Changes to a minibinder against a bacterial DUF2185 domain-containing protein

Target sequence: MNDWPFPDPPNVAALTVRQIIHEDEPILLVCRDAEDGSWQFLAGGPFEVADGLLVSLRTLVERDPRLAELADLPPGWQAWRPRPDSPWERELAEPDEDHDDQE

Starting binder, 79 residues: PSRREIALRTVEIIREAGMVIYQEGDDYYIPIGSEEEYNKALDRIEEFMGEEFKNMNLTQRNTFLLNMVEEGKELLKAQ

The two are predicted to dock like this:
């Protein structure tokens, strides 16, 4: 009954990339948006918008149960690891590098 | 519109946008495609849904979309 560790419901949408879902790349970078608390789960390498997939948070946690270690990651923070069996390194994310469009 | 109508209409909008909904077991995946195509799909949902959807932030809209796609696909299977 109380086995869901995230503050978000399991059916909340998260962003990931086709490389993780379809090419079995490990999740190496997790970001939580500063503005709306949304979750992004990335492979750590380059990707394009067209690589993006919407998926439930539960789907990602079931694929990689160690994501639960990040359930207390605050909005505006990110976590990175060099390998899937490495500890997460947490850091404050830079504010909106992809969103900061000054023209 | 009823919740059933919303769910079925959402699946139709996503299909018409060329966004192929992938399912594995109970999990659904919605490809973003291009930012422009995705935003146009959200705009069409807003036209159908009205003020309730208009007041959602992006995370809420994405979650609504995912949940409605799941619900709509399950309704189609039940028929």
């Amino acid at each position: 009954m109380n086995d869901w560790p995230f503050p978000d419901p399991p059916n909340v949408a998260a962003l990931t990339v086709r490389q993780i879902i379809h090419e079995d790349e490990p999740i190496l970078l997790v970001c939580r948006d500063a503005e709306d608390g949304s979750w992004q789960f990335l492979a750590g390498g380059p990707f394009e918008v067209a690589d993006g997939l919407l998926v439930s948070l539960r789907t990602l946690v079931e694929r990689d149960p160690r994501l639960a270690e990040l359930a207390d990651l605050p909005p505006g923070w990110q976590a990175w690891r060099p390998r899937p069996d490495s500890p997460w390194e947490r850091e404050l994310a830079e504010p909106d590098e992809d969103h900061d469009d000054q023209e | 519109p009823s919740r059933r109508e919303i769910a079925l209409r959402t699946v139709e909008i996503i299909r018409e946008a060329g966004m192929v909904i992938y399912q594995e077991g109970d999990d659904y995946y919605i490809p973003i495609g291009s930012e422009e195509e995705y935003n146009k799909a959200l705009d069409r949902i807003e036209e159908f849904m009205g003020e309730e959807f208009k007041n959602m932030n992006l995370t809420q809209r994405n979650t609504f979309l995912l949940n409605m796609v799941e619900e709509g696909k399950e309704l189609l299977k039940a028929q």

The site centers on the target strand from Gly52 to Ser56, which pairs backbone to backbone with binder Ile30 and Ile32. Other parts of the site include target Ile21, His22 and Thr59 in helices, and target Val12 and Asp36 in loops. All structures and binding effects here are computed rather than measured, and may be mistaken.

Each trial alters the parent, the best design so far, and only improvements carry forward. Residues belong to the binder unless marked as the target's.

Trial 1. Tyr29, on the binder's second strand, rests against target Ile21, Val55 and Thr59. Is the binder improved by Y29N?

Prediction: It appears not; binding worsens. Asn29 reaches only target Val55, and is probably too short and polar to cover this largely hydrophobic patch.

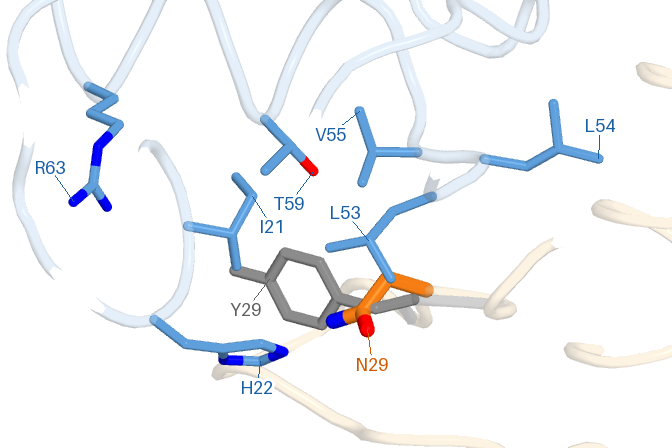
Y29N near target Ile21, Val55 and Thr59, with the old side chain gray, the new one orange and target residues blue. Dashes in these pictures mark polar contacts in a single prediction; a bond that most other predictions lack is treated as absent in the text.

Trial 2. Tyr38, in the second helix, touches target Leu54, while Leu66, in the fourth, meets target Ala13, Val55 and Ser56. Would Y38D+L66W disrupt binding?

Prediction: Yes, severely. The complex cannot be modelled with confidence, so contacts cannot explain the loss or assign it to either change.

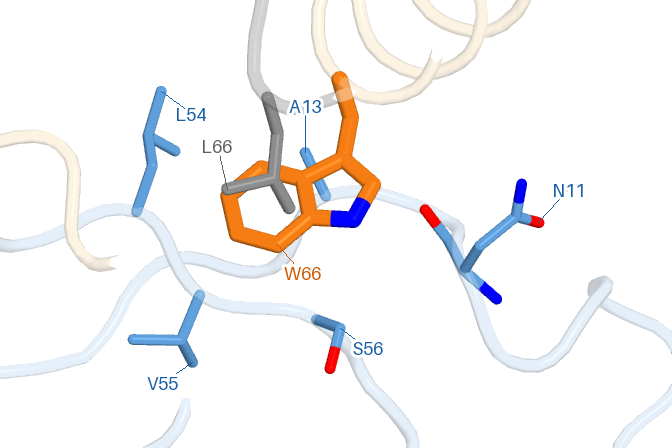
L66W near target Ala13, Val55 and Ser56.

Trial 3. Strand residue Tyr28 grazes target Leu54 and Val55, and Leu66 covers target Ala13, Val55 and Ser56. Does Y28H+L66F bind more tightly or more loosely than the parent?

Prediction: Far more loosely. Phe66 trades target Ala13 for Leu54, His28 stays marginal, and Asn67 meets target Asn11. These modest shifts do not reveal which change is costly.

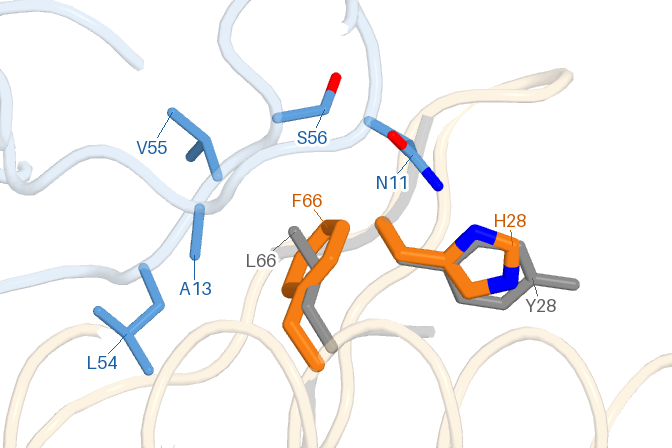
Y28H+L66F near target Ala13, Leu54 and Val55.

Trial 4. Ile30 hydrogen-bonds through its backbone to target Leu54, which Asn62 touches from the fourth helix. Say we introduce I30F+N62W: gain, loss or no real change?

Prediction: Loss. Both rings contact target Leu54, Trp62 adds target Leu15 and Ser38, and Glu24 forms a salt bridge with target Arg63. Tyr29 leaves target Thr59 for His22 and Leu53, so the combined bulk may shift the binder's strand unfavorably.

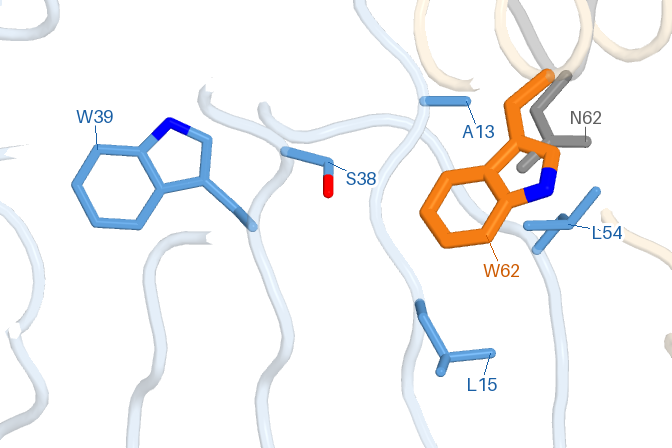
N62W near target Leu15, Ser38 and Leu54.

Trial 5. Strand residue Asp27 hydrogen-bonds to target Thr59, which Tyr29 also touches. Which binds more tightly, D27L+Y29F or the parent?

Prediction: The parent. Leu27 touches target Thr59 without the hydrogen bond, and Phe29 retains only target Ile21 and Val55. Either leucine's shape or the missing tyrosine hydroxyl could be responsible.

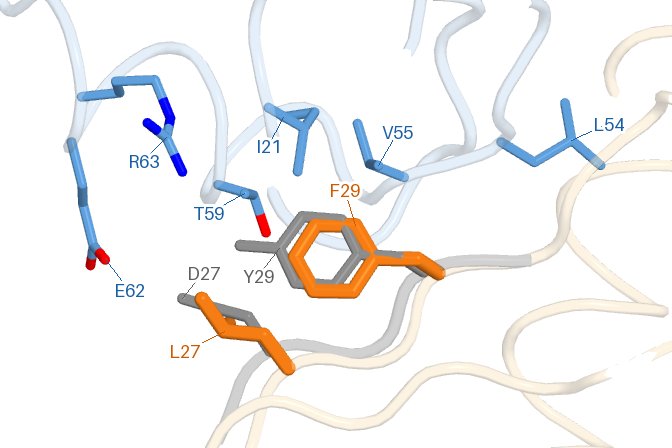
D27L+Y29F near target Ile21, Val55 and Thr59.

Trial 6. Tyr38 leans on target Leu54, and Asn67, in the fourth helix, skims target Asn11. Does Y38L+N67I improve the binder?

Prediction: It appears not; binding weakens. Leu38 makes no lasting contact, Ile67 remains peripheral, and Leu66 loses target Ser56. Thinner packing over the central strand is a plausible cause.

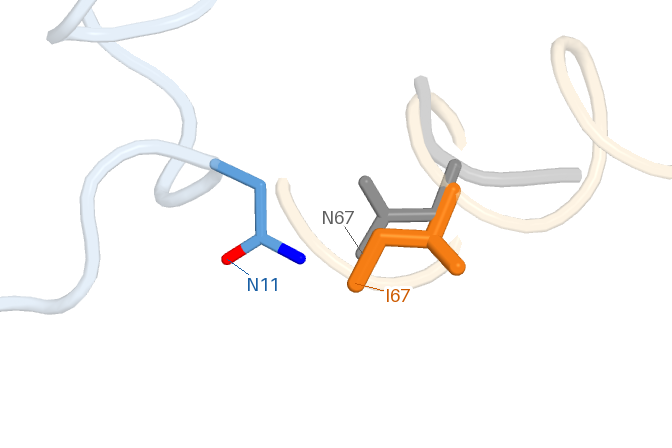
N67I beside target Asn11.

Trial 7. Asp27 hydrogen-bonds to target Thr59 but lies near target Glu62, another negative charge. Would D27A disrupt binding?

Prediction: No, it enhances binding, and D27A joins the parent. Ala27 still touches target Thr59. Relief from charge repulsion probably outweighs the lost hydrogen bond, with no added bulk to accommodate.

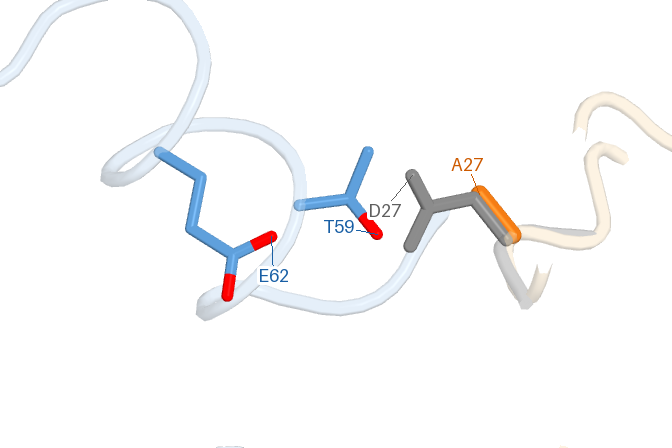
D27A near target Thr59 and Glu62.

Trial 8. Asn62 sits against target Leu54. Does N62L tighten or loosen binding?

Prediction: It loosens binding greatly. Leu62 keeps that contact, but Tyr38 loses its own with target Leu54. Leucine may fit poorly here, though the contacts hardly explain so large a drop.

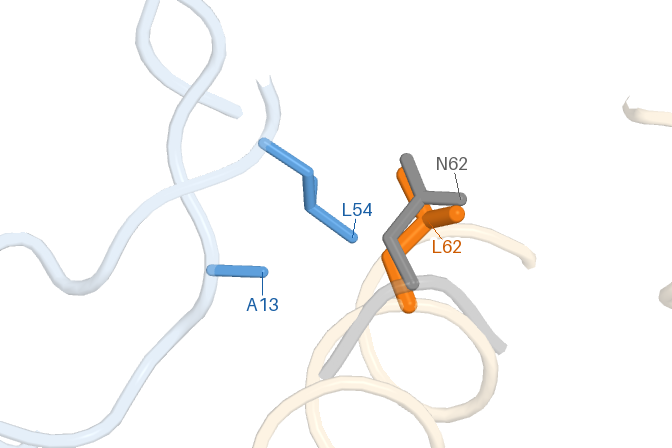
N62L near target Ala13 and Leu54.

Trial 9. Ala27 touches target Thr59, and loop residue Gly33 brushes target Val49 and Ala50. Say we make A27L+G33N: gain, loss or no real change?

Prediction: A large loss. Leu27 still meets target Thr59, Asn33 grazes only target Ala50, and Ile32 loses target Leu15. Leucine may be too bulky, or the loop may need glycine's flexibility.

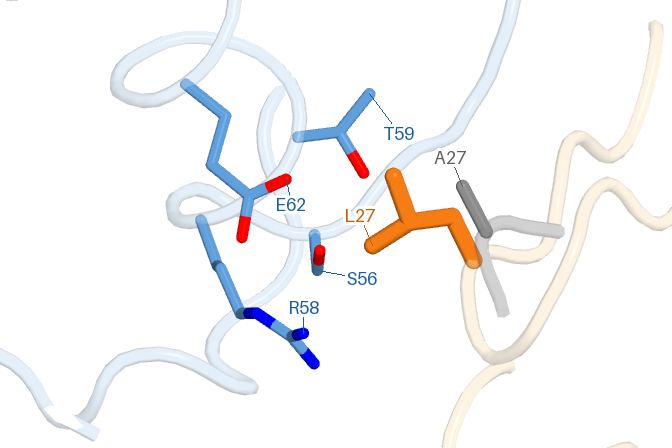
A27L near target Thr59 and Glu62.

Trial 10. In the fourth helix, binder Thr59 hydrogen-bonds to target Asp36 through both backbone and side chain, while Lys73 has no consistent target contact. Which binds more tightly, T59S+K73M or the parent?

Prediction: The variant, which becomes the parent. Ser59 keeps the backbone bond and packing, Met73 stays off the interface, and Pro31 now meets target Leu53. The binder may seat better, but neither change can be credited alone.

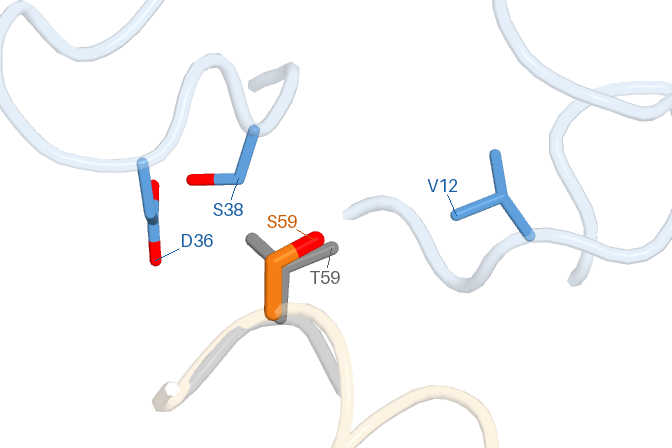
T59S near target Val12, Asp36 and Ser38.

Trial 11. Strand residue Pro31 rests on target Leu53, while Glu37, in the second helix, has no regular target partner. Is the binder improved by P31Q+E37A?

Prediction: It appears so, and both changes carry forward. Gln31 keeps target Leu53 and hydrogen-bonds to the backbone of target Ala50, although Ile32 loses target Leu15 and Tyr38 loses target Leu54. The new bond may help, as may shedding negative charge against an acidic target.

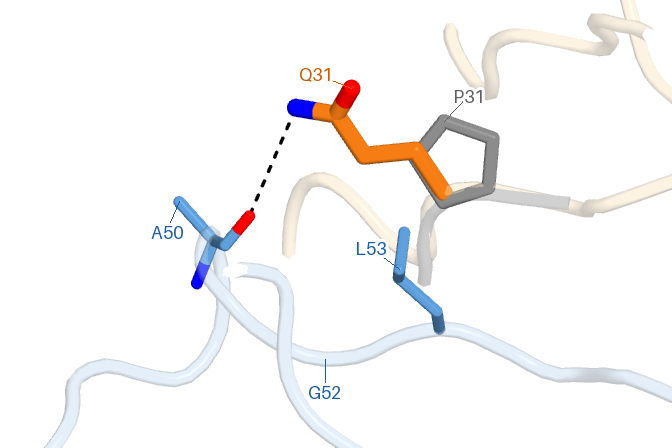
P31Q near target Ala50, Gly52 and Leu53.

Trial 12. Glu24, on the first strand, just reaches target Ile21, and Tyr29 covers target Ile21 and Val55. Would E24R+Y29H disrupt binding?

Prediction: No, binding looks undisturbed. Arg24 hydrogen-bonds to target His22 and the backbone of target Ile21. His29 contacts target Val55 and Thr59, while Ala27 loses the latter. Gains and losses may cancel.

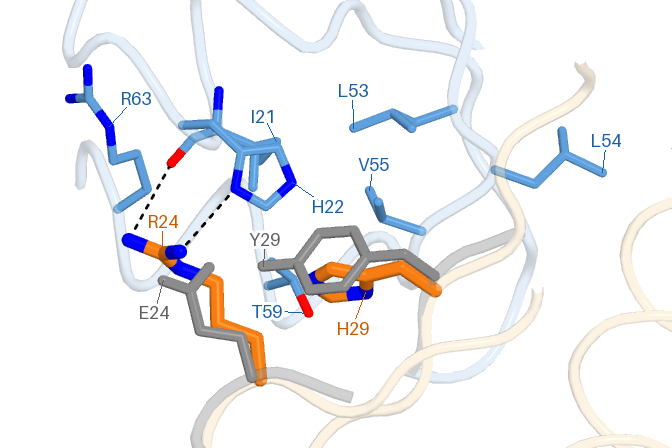
E24R+Y29H near target Ile21, His22, Val55 and Thr59.

Trial 13. Leu58 lightly touches target Asp36, to which the Ser59 backbone hydrogen-bonds. Does L58A+S59R bind more tightly or more loosely than the parent?

Prediction: Neither; it binds about as well. Ala58 stays marginal. Arg59 keeps the backbone bond, forms a salt bridge with target Asp8 and bonds to the backbone of target Gly37. Repulsion from nearby target Arg32 may offset these additions.

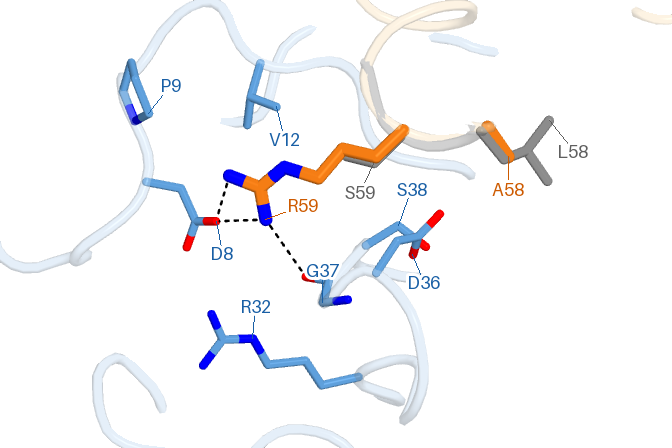
L58A+S59R near target Asp8, Arg32 and Asp36.

Trial 14. Leu66 lies against target Ala13, Val55 and Ser56. Say we introduce L66Y: gain, loss or no real change?

Prediction: No real change. Tyr66 exchanges target Ala13 for Leu54, just as Phe66 does. A ring apparently fits, which casts suspicion on Y28H in trial 3.

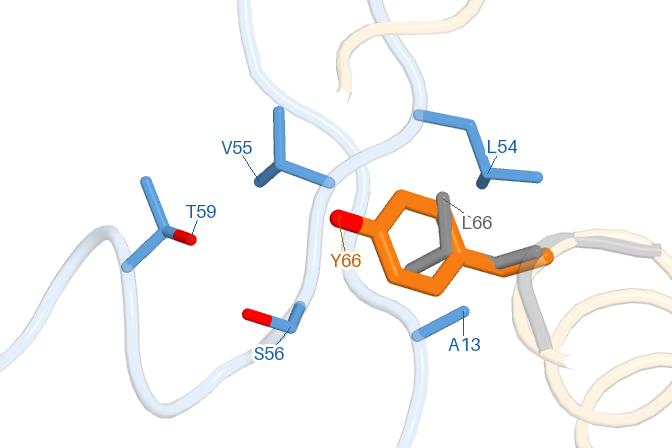
L66Y near target Leu54, Val55 and Ser56.

Trial 15. Tyr29 contacts target Ile21 and Val55, and Asn67 grazes target Asn11. Which binds more tightly, Y29K+N67T or the parent?

Prediction: Neither; they look equivalent. Lys29 keeps both contacts, probably because its long hydrocarbon stem stands in for the ring. Thr67 remains peripheral, Ser59 gains target Ser38, and Ala27 loses target Thr59.

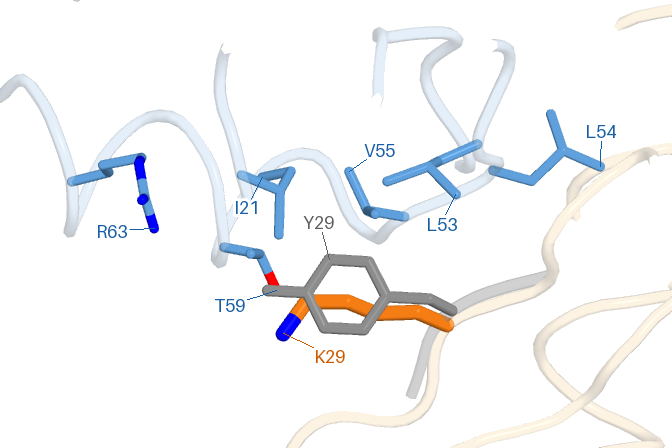
Y29K near target Ile21 and Val55.

Trial 16. Asn67 makes only glancing contact with target Asn11. Is the binder improved by N67Y?

Prediction: It appears not; binding stays about the same. Tyr67 engages no more closely, suggesting that this edge position contributes little.

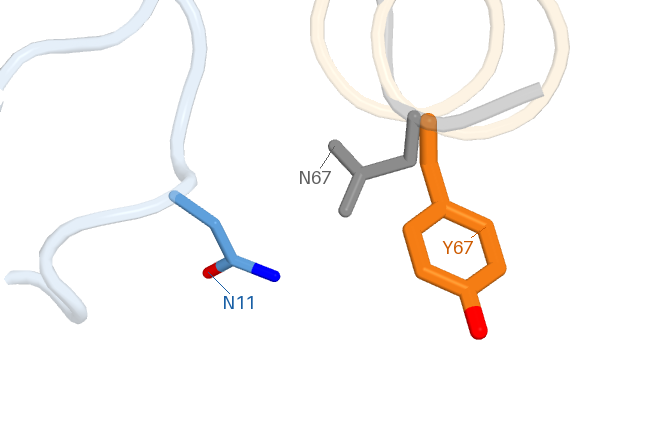
N67Y beside target Asn11.

Trial 17. Ser59 holds target Asp36, and Leu66 meets target Ala13, Val55 and Ser56. Would S59N+L66M disrupt binding?

Prediction: No, binding looks much the same. Asn59 adds a bond to the backbone of target Asp36 and touches target Ser38, while Met66 swaps target Ser56 for Leu54. Each likely preserves the role of the residue it replaces.

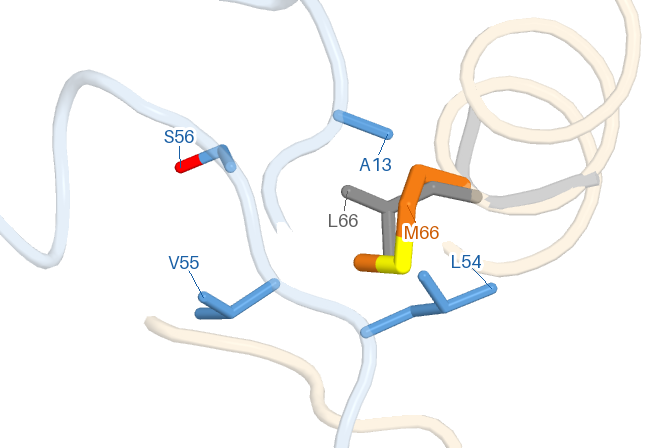
L66M near target Ala13, Leu54 and Val55.

Trial 18. Asn62 touches target Leu54. Does N62W alone tighten or loosen binding?

Prediction: Neither. Trp62 spreads across target Ala14, Leu15, Ser38 and Leu54, but Ser59 gives up target Asp36 for Ser38, perhaps cancelling the benefit. This points toward I30F or the pairing in trial 4, although the parent differs.

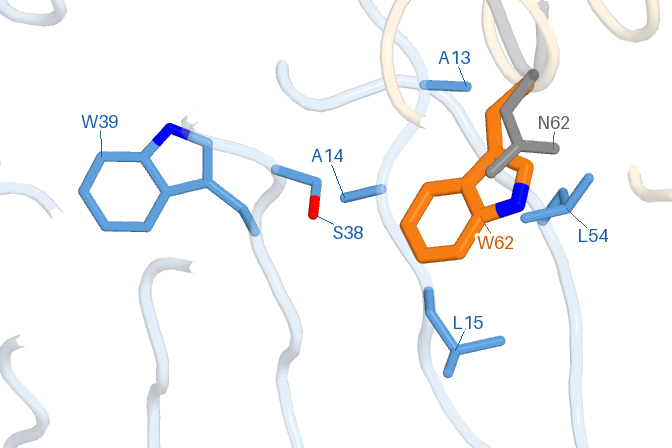
N62W near target Ala14, Leu15, Ser38 and Leu54.

The best design overall is D27A+P31Q+E37A+T59S+K73M, from trial 11. It is predicted to bind far better than the start, with a confidently modelled interface.

Final sequence: PSRREIALRTVEIIREAGMVIYQEGDAYYIQIGSEEAYNKALDRIEEFMGEEFKNMNLSQRNTFLLNMVEEGMELLKAQ

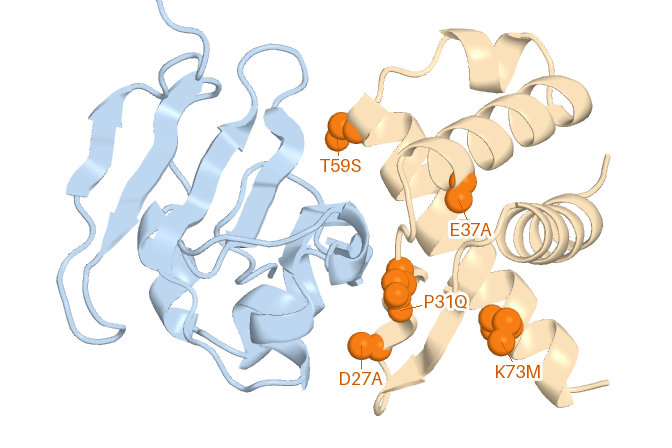
The final complex, with the target pale blue, the binder pale orange and side chains that differ from the start as orange spheres.

The predictions favor a binder that pairs the backbones of Ile30 and Ile32 with target Leu54 and Gly52, while Tyr22 hydrogen-bonds to target His22 and Thr63 to the backbone of target Ala13. They prefer a small, neutral residue at 27, near target Glu62, and enough reach at 29 to cover the patch around target Val55. Gln31 and Ser59 bond to target Ala50 and Asp36, though each is favored only as part of a pair of changes. Position 66 accepts leucine, methionine or tyrosine, and position 62 accepts asparagine or tryptophan.

The predictions disfavor Asn29 and Leu62. Less certainly, because they come in pairs, they also disfavor Leu27, Phe30 and replacing Tyr28, Gly33 or Tyr38. Larger side chains that simply add contacts bring no predicted gain here.